The binder, a nanobody, covered a surface of riboflavin kinase from Dikarya where strands, loops and a nearby helix presented aromatic side chains, exposed backbone and charges of both signs. All structures and binding effects described here came from computation rather than measurement.

Target sequence: MTPTALEDAQKDSRPPAKLQTEEFRVGRPEVVGPEVPESPFPITLEGKVQRGFGRGGKDLGCPTANLPDESITPMSSVAKTGVYYGYAQVIQPDVPSGLRRADIKVLPMVMSMGWNPFYKNERLTAEIHIMHEFQSDFYGYEMKAIVLGYIRPELDYTSREALIDDIEFDKRVALNCLQRPAYQSYSKDPFFEKVELNGVL

Starting nanobody: QVQLQESGGGLVQPGGSLRLSCAASGSTSGIFGMGWYRQAPGKQRELVAAIARSGSTNYADSVKGRFTISRDNAKNTVYLQMNSLKPEDTAVYYCTAFELNIYLKYWGQGTQVTVSS

Co-folded model of the target and the binder:
């Protein structure tokens, strides 16, 4: 029997039909989803941060982390394009780095998932934006993430300003959603590394 | 703003060839890739071919070996050379350009390709 999630994933494997982004954007709620994470969430992800194709991080005013294909395999149970929210942590490497203590904390994040046309056979890809100002790039560092919920479907943007405005709105929604008590506790989830333990002091 | 203008569509017999062109104008410096999608009547839009600024290309399996995407960076123009055309290639072909990330896509108006004897 083919699961409903698989049918939705196959339906979403193609580029979406053009959406009326202005119609969707009117009256977006500032909190979405249930009061507690529901199956299939939480979903844990980890892997080395990669560079993306565009200049999204700099032009969007925030760094983005591209996860490799093997790191996003756990998302196959949802297999839905769009924007997700949760927590992420850049992992302190064993060698000296430019990361500050604040850079390796567990932090709120939004994650965009979509089909990337520049990979053979179009691949589902994920970009994580951690809501934190880093002083330098963190490509090649390990990252852990817990995905806790879904904000919105993938939209077909034709305006730079509309994309940026919606990303900023997504960040507010993510923060509001993460303040719910059942979501806050995941910032201390044992999947994440404790800073003092990783500092070897 | 980026505007895309397609050309080169038309009616052609099976086994024939067409060359589609798409010229990008406006603020094009941020475009990191371009591509072609197509939509047949009653079907969803599908990727045909994409080309990154680096020159790397990707093709749908249904067109590999028959279609070639290329780019003239000086003219901000992408081409789709379509050879050995089949009736199932009949569709409206849309040019796209990607800026910032894969979610910001500019679309052309589309050009009709009809393969019929």
């Amino acid at each position: 029997m083919t699961p409903t999630a698989l049918e939705d994933a196959q339906k979403d494997s193609r580029p979406p039909a053009k959406l009326q982004t202005e119609e969707f954007r009117v009256g977006r709620p500032e909190v979405v989803g249930p009061e507690v994470p529901e199956s299939p969430f939480p979903i844990t992800l980890e892997g080395k941060v990669q560079r993306g194709f565009g200049r999204g991080g700099k032009d969007l005013g925030c760094p983005t982390a591209n996860l490799p294909d093997e790191s996003i395999t756990p998302m196959s149970s949802v297999a839905k394009t769009g924007v997700y929210y949760g927590y992420a942590q850049v992992i302190q490497p064993d060698v000296p780095s430019g990361l500050r203590r604040a850079d390796i904390k567990v932090l709120p994040m939004v994650m965009s998932m979509g089909w990337n046309p520049f990979y053979k056979n179009e691949r589902l890809t994920a970009e994580i934006h951690i809501m934190h100002e880093f002083q330098s790039d963190f490509y090649g560092y390990e990252m852990k993430a817990i995905v806790l919920g879904y904000i919105r479907p993938e939209l077909d943007y034709t305006s730079r300003e509309a994309l940026i405005d919606d990303i900023e709105f997504d960040k507010r929604v993510a923060l509001n959603c993460l303040q719910r008590p059942a979501y806050q506790s995941y910032s201390k989830d044992p999947f994440f590394e404790k800073v003092e333990l990783n500092g070897v002091l | 703003q980026v505007q895309l203008q397609e050309s080169g569509g038309g009616l052609v017999q099976p086994g024939g060839s067409l060359r589609l062109s798409c010229a990008a104008s406006g603020s094009t410096s941020g475009i990191f890739g371009m591509g072609w999608y197509r939509q047949a009547p009653g079907k969803q839009r599908e990727l045909v071919a994409a080309i990154a600024r680096s020159g790397s290309t990707n093709y749908a399996d249904s067109v590999k070996g028959r279609f070639t995407i290329s780019r003239d960076n000086a003219k901000n123009t992408v081409y789709l050379q379509m050879n050995s055309l089949k009736p199932e290639d009949t569709a409206v072909y849309y040019c796209t350009a990607f800026e910032l990330n894969i979610y910001l896509k500019y679309w052309g108006q589309g050009t009709q390709v009809t393969v019929s004897s």

Residues were numbered sequentially along each chain, not by an antibody scheme, and all mutations were in the binder.

## Step 1: Asn58

Changing asparagine 58 to lysine in CDR2 was predicted to diminish binding greatly. Asn58 had hydrogen-bonded to the backbone of target Pro117 and Tyr119 and lain against target Lys120. The variant could not be placed reliably, but lysine probably sacrificed those bonds and brought like charges together.

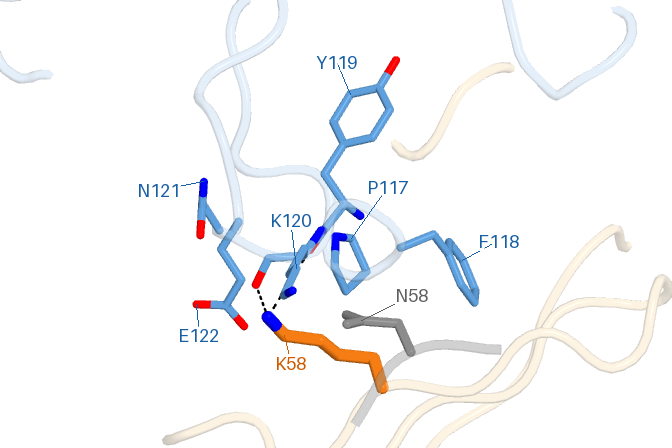
Asparagine 58 to lysine near target Pro117 to Glu122, with the old side chain gray, the new one orange and target residues blue. Each close-up shows one of several predicted models, with close polar atoms joined by dashes; the discussion ignores those that don't recur across predictions.

## Step 2: Gly33

Mutating glycine 33 to leucine in CDR1 scored far below the starting design. Gly33 had only grazed target Phe118. No dependable pose emerged, possibly because there was no room for a branched side chain.

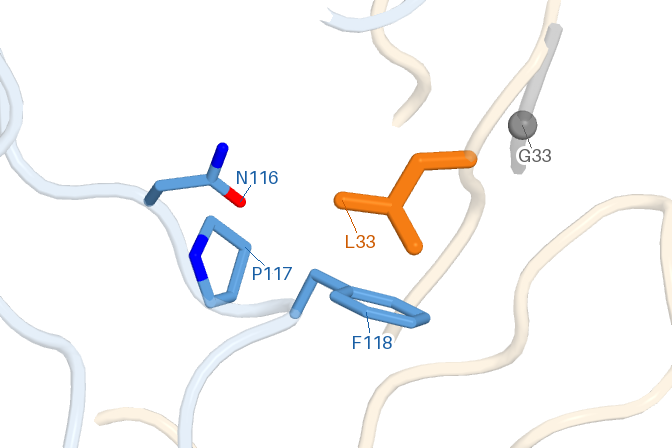
Glycine 33 to leucine, with target Asn116, Pro117 and Phe118.

## Step 3: Ala50

The CDR2 mutation of alanine 50 to tryptophan was computed to be highly unfavorable. The alanine methyl had nestled against target Pro117 and Phe118. The new arrangement was uncertain, but a bulky indole probably crowded this loop.

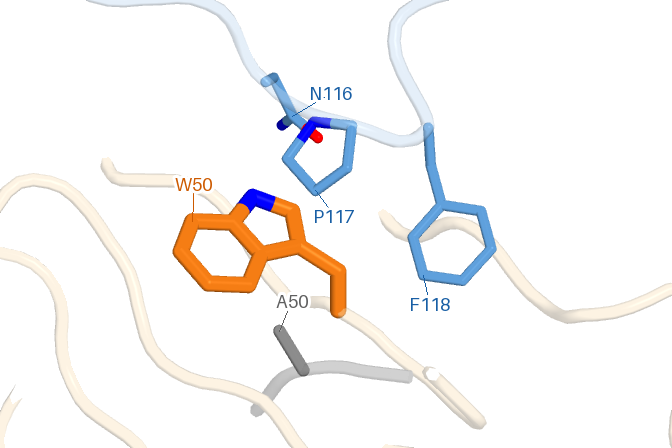
Alanine 50 to tryptophan, with target Asn116, Pro117 and Phe118.

## Step 4: Phe98 and Leu104

In CDR3, phenylalanine 98 to methionine with leucine 104 to valine ranked far worse than the start. Phe98 had rested on target Pro117 and Phe118, and Leu104 along target Tyr157 to Arg160. Losing the ring or shortening the leucine may have loosened the fit, but the pose was unresolved and neither mutation was tested alone.

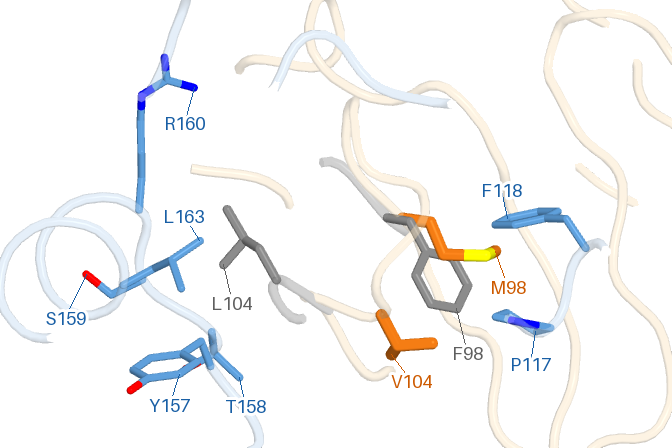
Phenylalanine 98 to methionine and leucine 104 to valine, overlaid on the earlier pose near target Pro117, Phe118 and Tyr157 to Arg160.

## Step 5: Lys105

Changing lysine 105 to tyrosine scored far below the starting design. Lys105 had formed a salt bridge with target Asp156 and a main-chain hydrogen bond with target Tyr157. A neutral ring could not keep the charge pairing, a possible cause, although no trustworthy pose was available to confirm it.

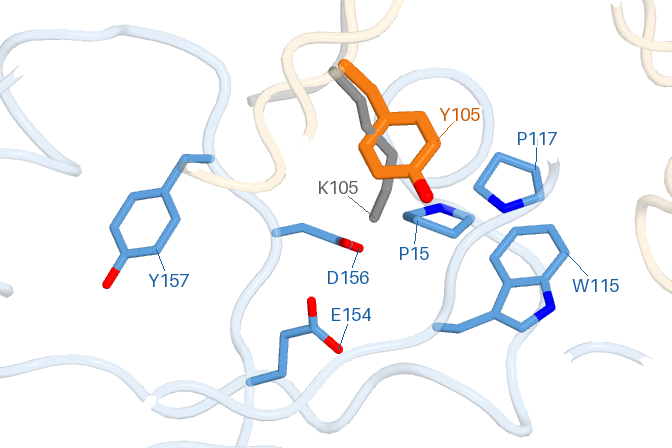
Lysine 105 to tyrosine, with target Glu154, Asp156 and Tyr157.

## Step 6: Phe98 and Tyr103

Phenylalanine 98 to tyrosine with tyrosine 103 to phenylalanine ranked about level with the start, which remained the best design so far. Tyr98 kept the packing against target Pro117 and Phe118. Phe103 still covered target Ser112 to Gly114 but lacked the tyrosine's hydrogen bonds to the target backbone. Binder Asn101 gained a hydrogen bond to target Glu127, while binder Lys105 lost its salt bridge, so gains and losses may have cancelled.

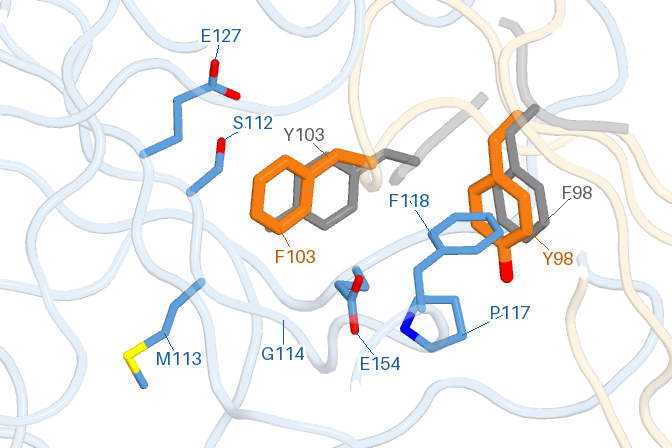
Phenylalanine 98 to tyrosine and tyrosine 103 to phenylalanine, with target Ser112 to Gly114, Pro117 and Phe118.

## Step 7: Phe98, Leu100 and Tyr103

Together, phenylalanine 98 to tyrosine, leucine 100 to arginine and tyrosine 103 to phenylalanine were predicted to boost binding, giving a new best design so far. Only Arg100 distinguished it from the previous variant, so it accounted for the gain in this background.

Leu100 had leaned on target Asp59, Leu60, Arg160 and Leu163, whereas arginine merely brushed the target around Arg55 and Asp59. The pose shifted, binder Arg45 formed a salt bridge with target Asp156, and binder Asn101 again bonded to target Glu127. The benefit therefore probably came from repositioning more than from arginine's own contacts.

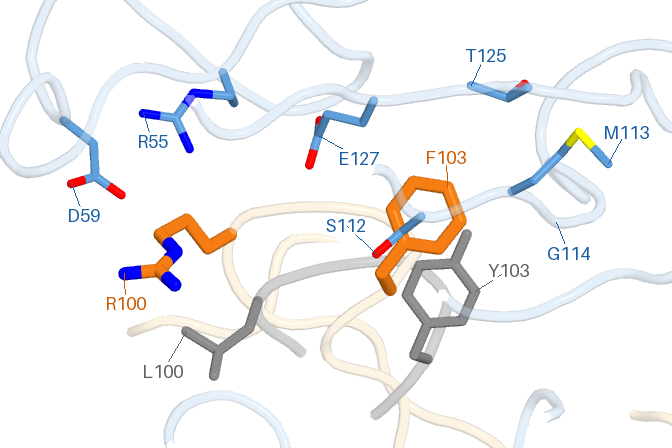
Leucine 100 to arginine and tyrosine 103 to phenylalanine, with target Arg55, Asp59, Ser112 to Gly114 and Glu127.

## Step 8: Asn101, Ile102 and Phe103

Asparagine 101 to aspartate, isoleucine 102 to proline and phenylalanine 103 to proline jointly ranked far worse than the best design so far. Asn101 had bonded to target Glu127, Ile102 had contacted target Asn116, Phe118 and Thr125, and Phe103 had covered target Ser112 to Gly114. No convincing pose remained. Aspartate may have repelled the glutamate, and the prolines may have distorted CDR3.

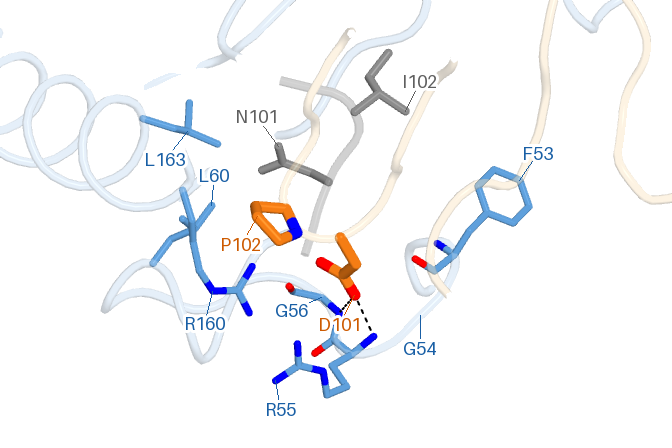
Asparagine 101 to aspartate and isoleucine 102 to proline, with target Phe53 to Gly56, Arg160 and Leu163.

## Step 9: Tyr106

Changing tyrosine 106 to histidine was computed to be unfavorable. Tyr106 had hydrogen-bonded to target Arg160 and packed against it and target Leu163. Histidine only skimmed target Tyr157 and Arg160, suggesting that the smaller ring lacked the necessary reach.

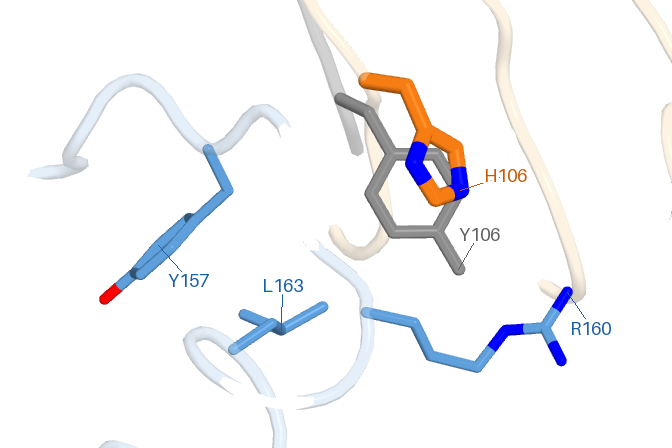
Tyrosine 106 to histidine, with target Tyr157, Arg160 and Leu163.

## Step 10: Ala52 and Arg100

Alanine 52 to phenylalanine with arginine 100 to phenylalanine scored far below the best design so far. Phe52 kept contact with target Phe118 and added target Phe53, while Phe100 settled against target Leu60, Leu163 and Ile164. However, the binder moved, and its Tyr106 lost the hydrogen bond to target Arg160 and the contact with target Leu163. The extra hydrophobic packing apparently did not repay that displacement.

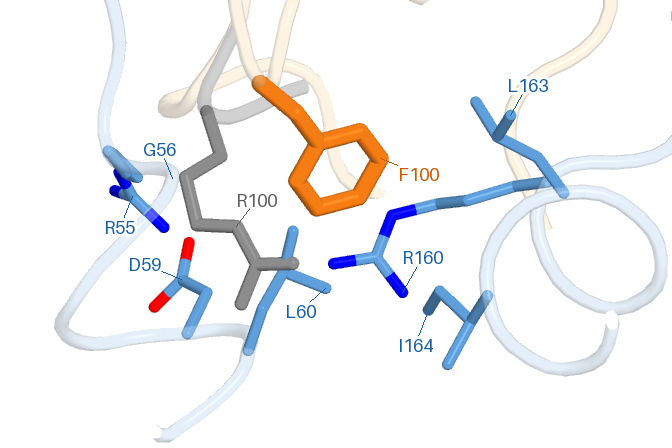
Arginine 100 to phenylalanine, with target Gly56, Leu60, Leu163 and Ile164.

## Step 11: Arg100 and Lys105

Pairing arginine 100 to valine with lysine 105 to glutamate was predicted to diminish binding sharply. Both original residues had made only light contacts, Arg100 around target Arg55 and Asp59, and Lys105 with target Tyr157 and Leu163. The variant's placement was uncertain, and these contacts did not explain so large a loss.

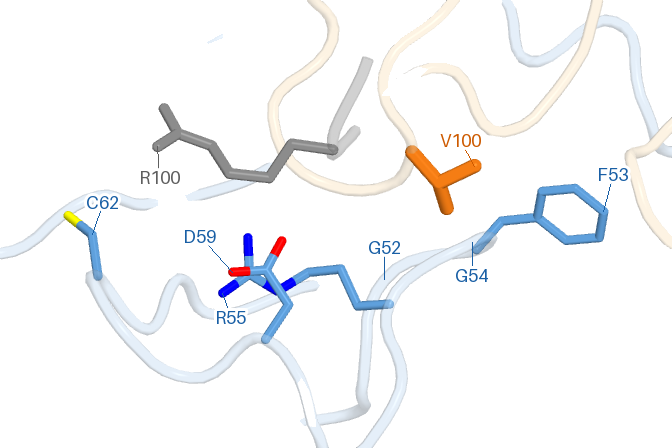
Arginine 100 to valine, overlaid on the earlier pose near target Phe53, Arg55 and Asp59.

## Step 12: Ile102, Phe103 and Lys105

The combination of isoleucine 102 to asparagine, phenylalanine 103 to isoleucine and lysine 105 to leucine ranked far worse and gave no reliable pose. It removed a hydrophobic side chain from beside target Phe118 and Thr125, a flat ring from target Ser112 to Gly114, and a lightly engaged lysine. Lost packing was a plausible cause, although the effects could not be separated.

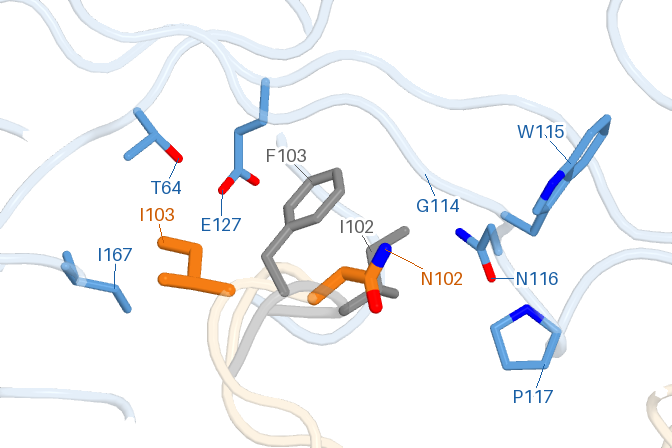
Isoleucine 102 to asparagine and phenylalanine 103 to isoleucine, overlaid on the earlier pose near target Gly114 to Pro117 and Glu127.

## Step 13: Met34

Mutating methionine 34 to tryptophan in CDR1 scored above the step 7 design and was carried forward. Both residues made only marginal contact with target Phe118, and binder Asn58 lost its packing on that ring. The contacts did not explain the gain, which may have arisen within the nanobody itself.

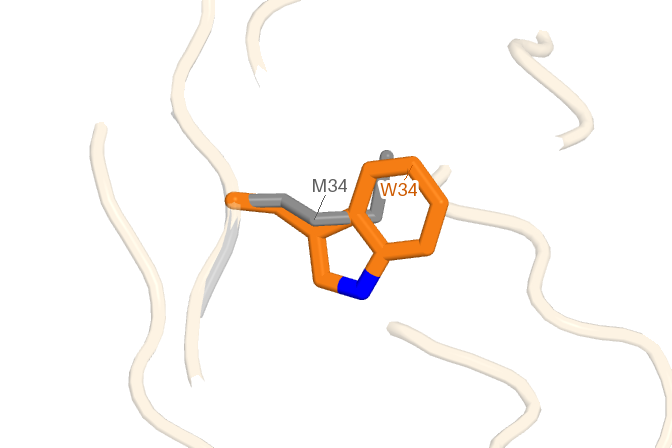
Methionine 34 to tryptophan, with no target residue close enough to be drawn.

## Step 14: Ile51 and Arg100

Isoleucine 51 to threonine with arginine 100 to lysine was computed to be favorable, and both were kept. Position 51 stayed at the fringe of target Phe118. Arg100 had by now lain near the like charge of target Arg160, whereas Lys100 packed against target Arg55, also positive, so repulsion was not simply removed. Binder Asn58 regained packing on target Phe118 and Tyr119, which may have helped, but neither mutation could be credited alone.

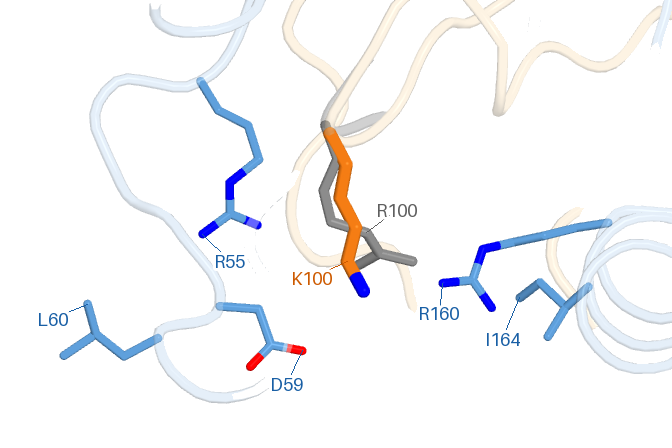
Arginine 100 to lysine, with target Arg55, Asp59 and Arg160.

## Step 15: Thr51, Arg53 and Tyr106

Threonine 51 to valine, arginine 53 to tyrosine and tyrosine 106 to glycine together scored far below the best design so far. Thr51 had scarcely reached target Phe118 and binder Arg53 had no lasting contact, but Tyr106 had rested on target Arg160. Losing that ring was a likely contributor, consistent with step 9, although the variant could not be positioned with confidence.

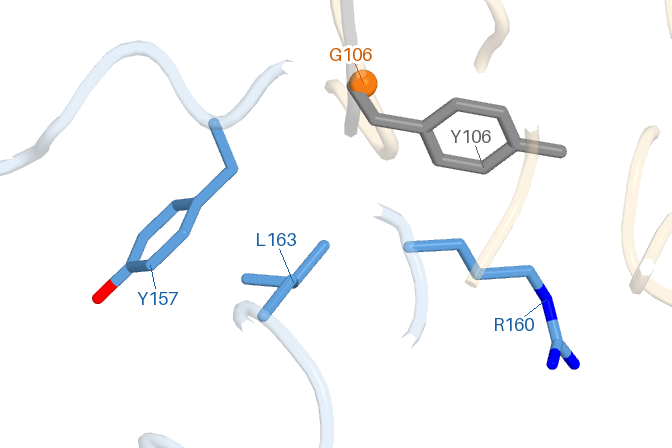
Tyrosine 106 to glycine, overlaid on the earlier pose near target Tyr157, Arg160 and Leu163.

## The resulting design

The step 14 design was the best overall, ranking far better than the start with a confidently predicted interface. It carried methionine 34 to tryptophan, isoleucine 51 to threonine, phenylalanine 98 to tyrosine, leucine 100 to lysine and tyrosine 103 to phenylalanine.

Final nanobody: QVQLQESGGGLVQPGGSLRLSCAASGSTSGIFGWGWYRQAPGKQRELVAATARSGSTNYADSVKGRFTISRDNAKNTVYLQMNSLKPEDTAVYYCTAYEKNIFLKYWGQGTQVTVSS

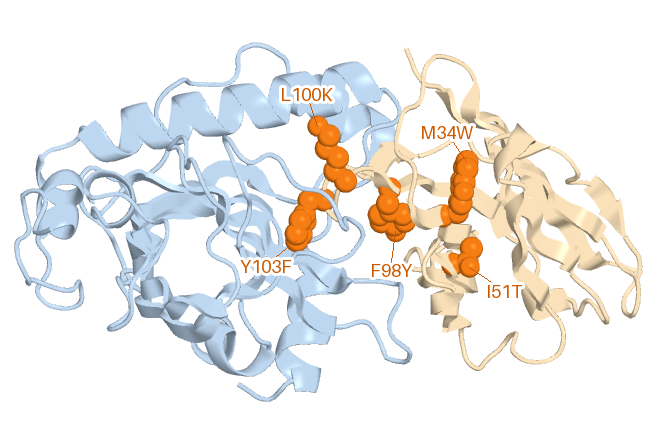
The final complex, with the target pale blue, the binder pale orange and side chains that differ from the start as orange spheres.

The predictions favored a binder that enclosed target Pro117 and Phe118 with small residues at 33 and 50, an aromatic ring at 98 and a backbone-bonding asparagine at 58. Along the target strands, they favored a neutral hydrogen-bond donor at 101 facing target Glu127, a hydrophobic side chain at 102 and an aromatic one at 103, although these were only changed in groups. Binder Glu99 and Tyr106 engaged target Arg160, while binder framework residues Arg45 and Trp107 held target Asp156. Tryptophan at 34 and a long, positively charged side chain at 100 were also preferred, perhaps for indirect reasons.

The predictions argued against bulk at 33 or 50, lysine at 58 and smaller residues at 106. They also disfavored every variant that replaced Lys105, as well as combinations that put prolines in CDR3 or phenylalanines at 52 and 100.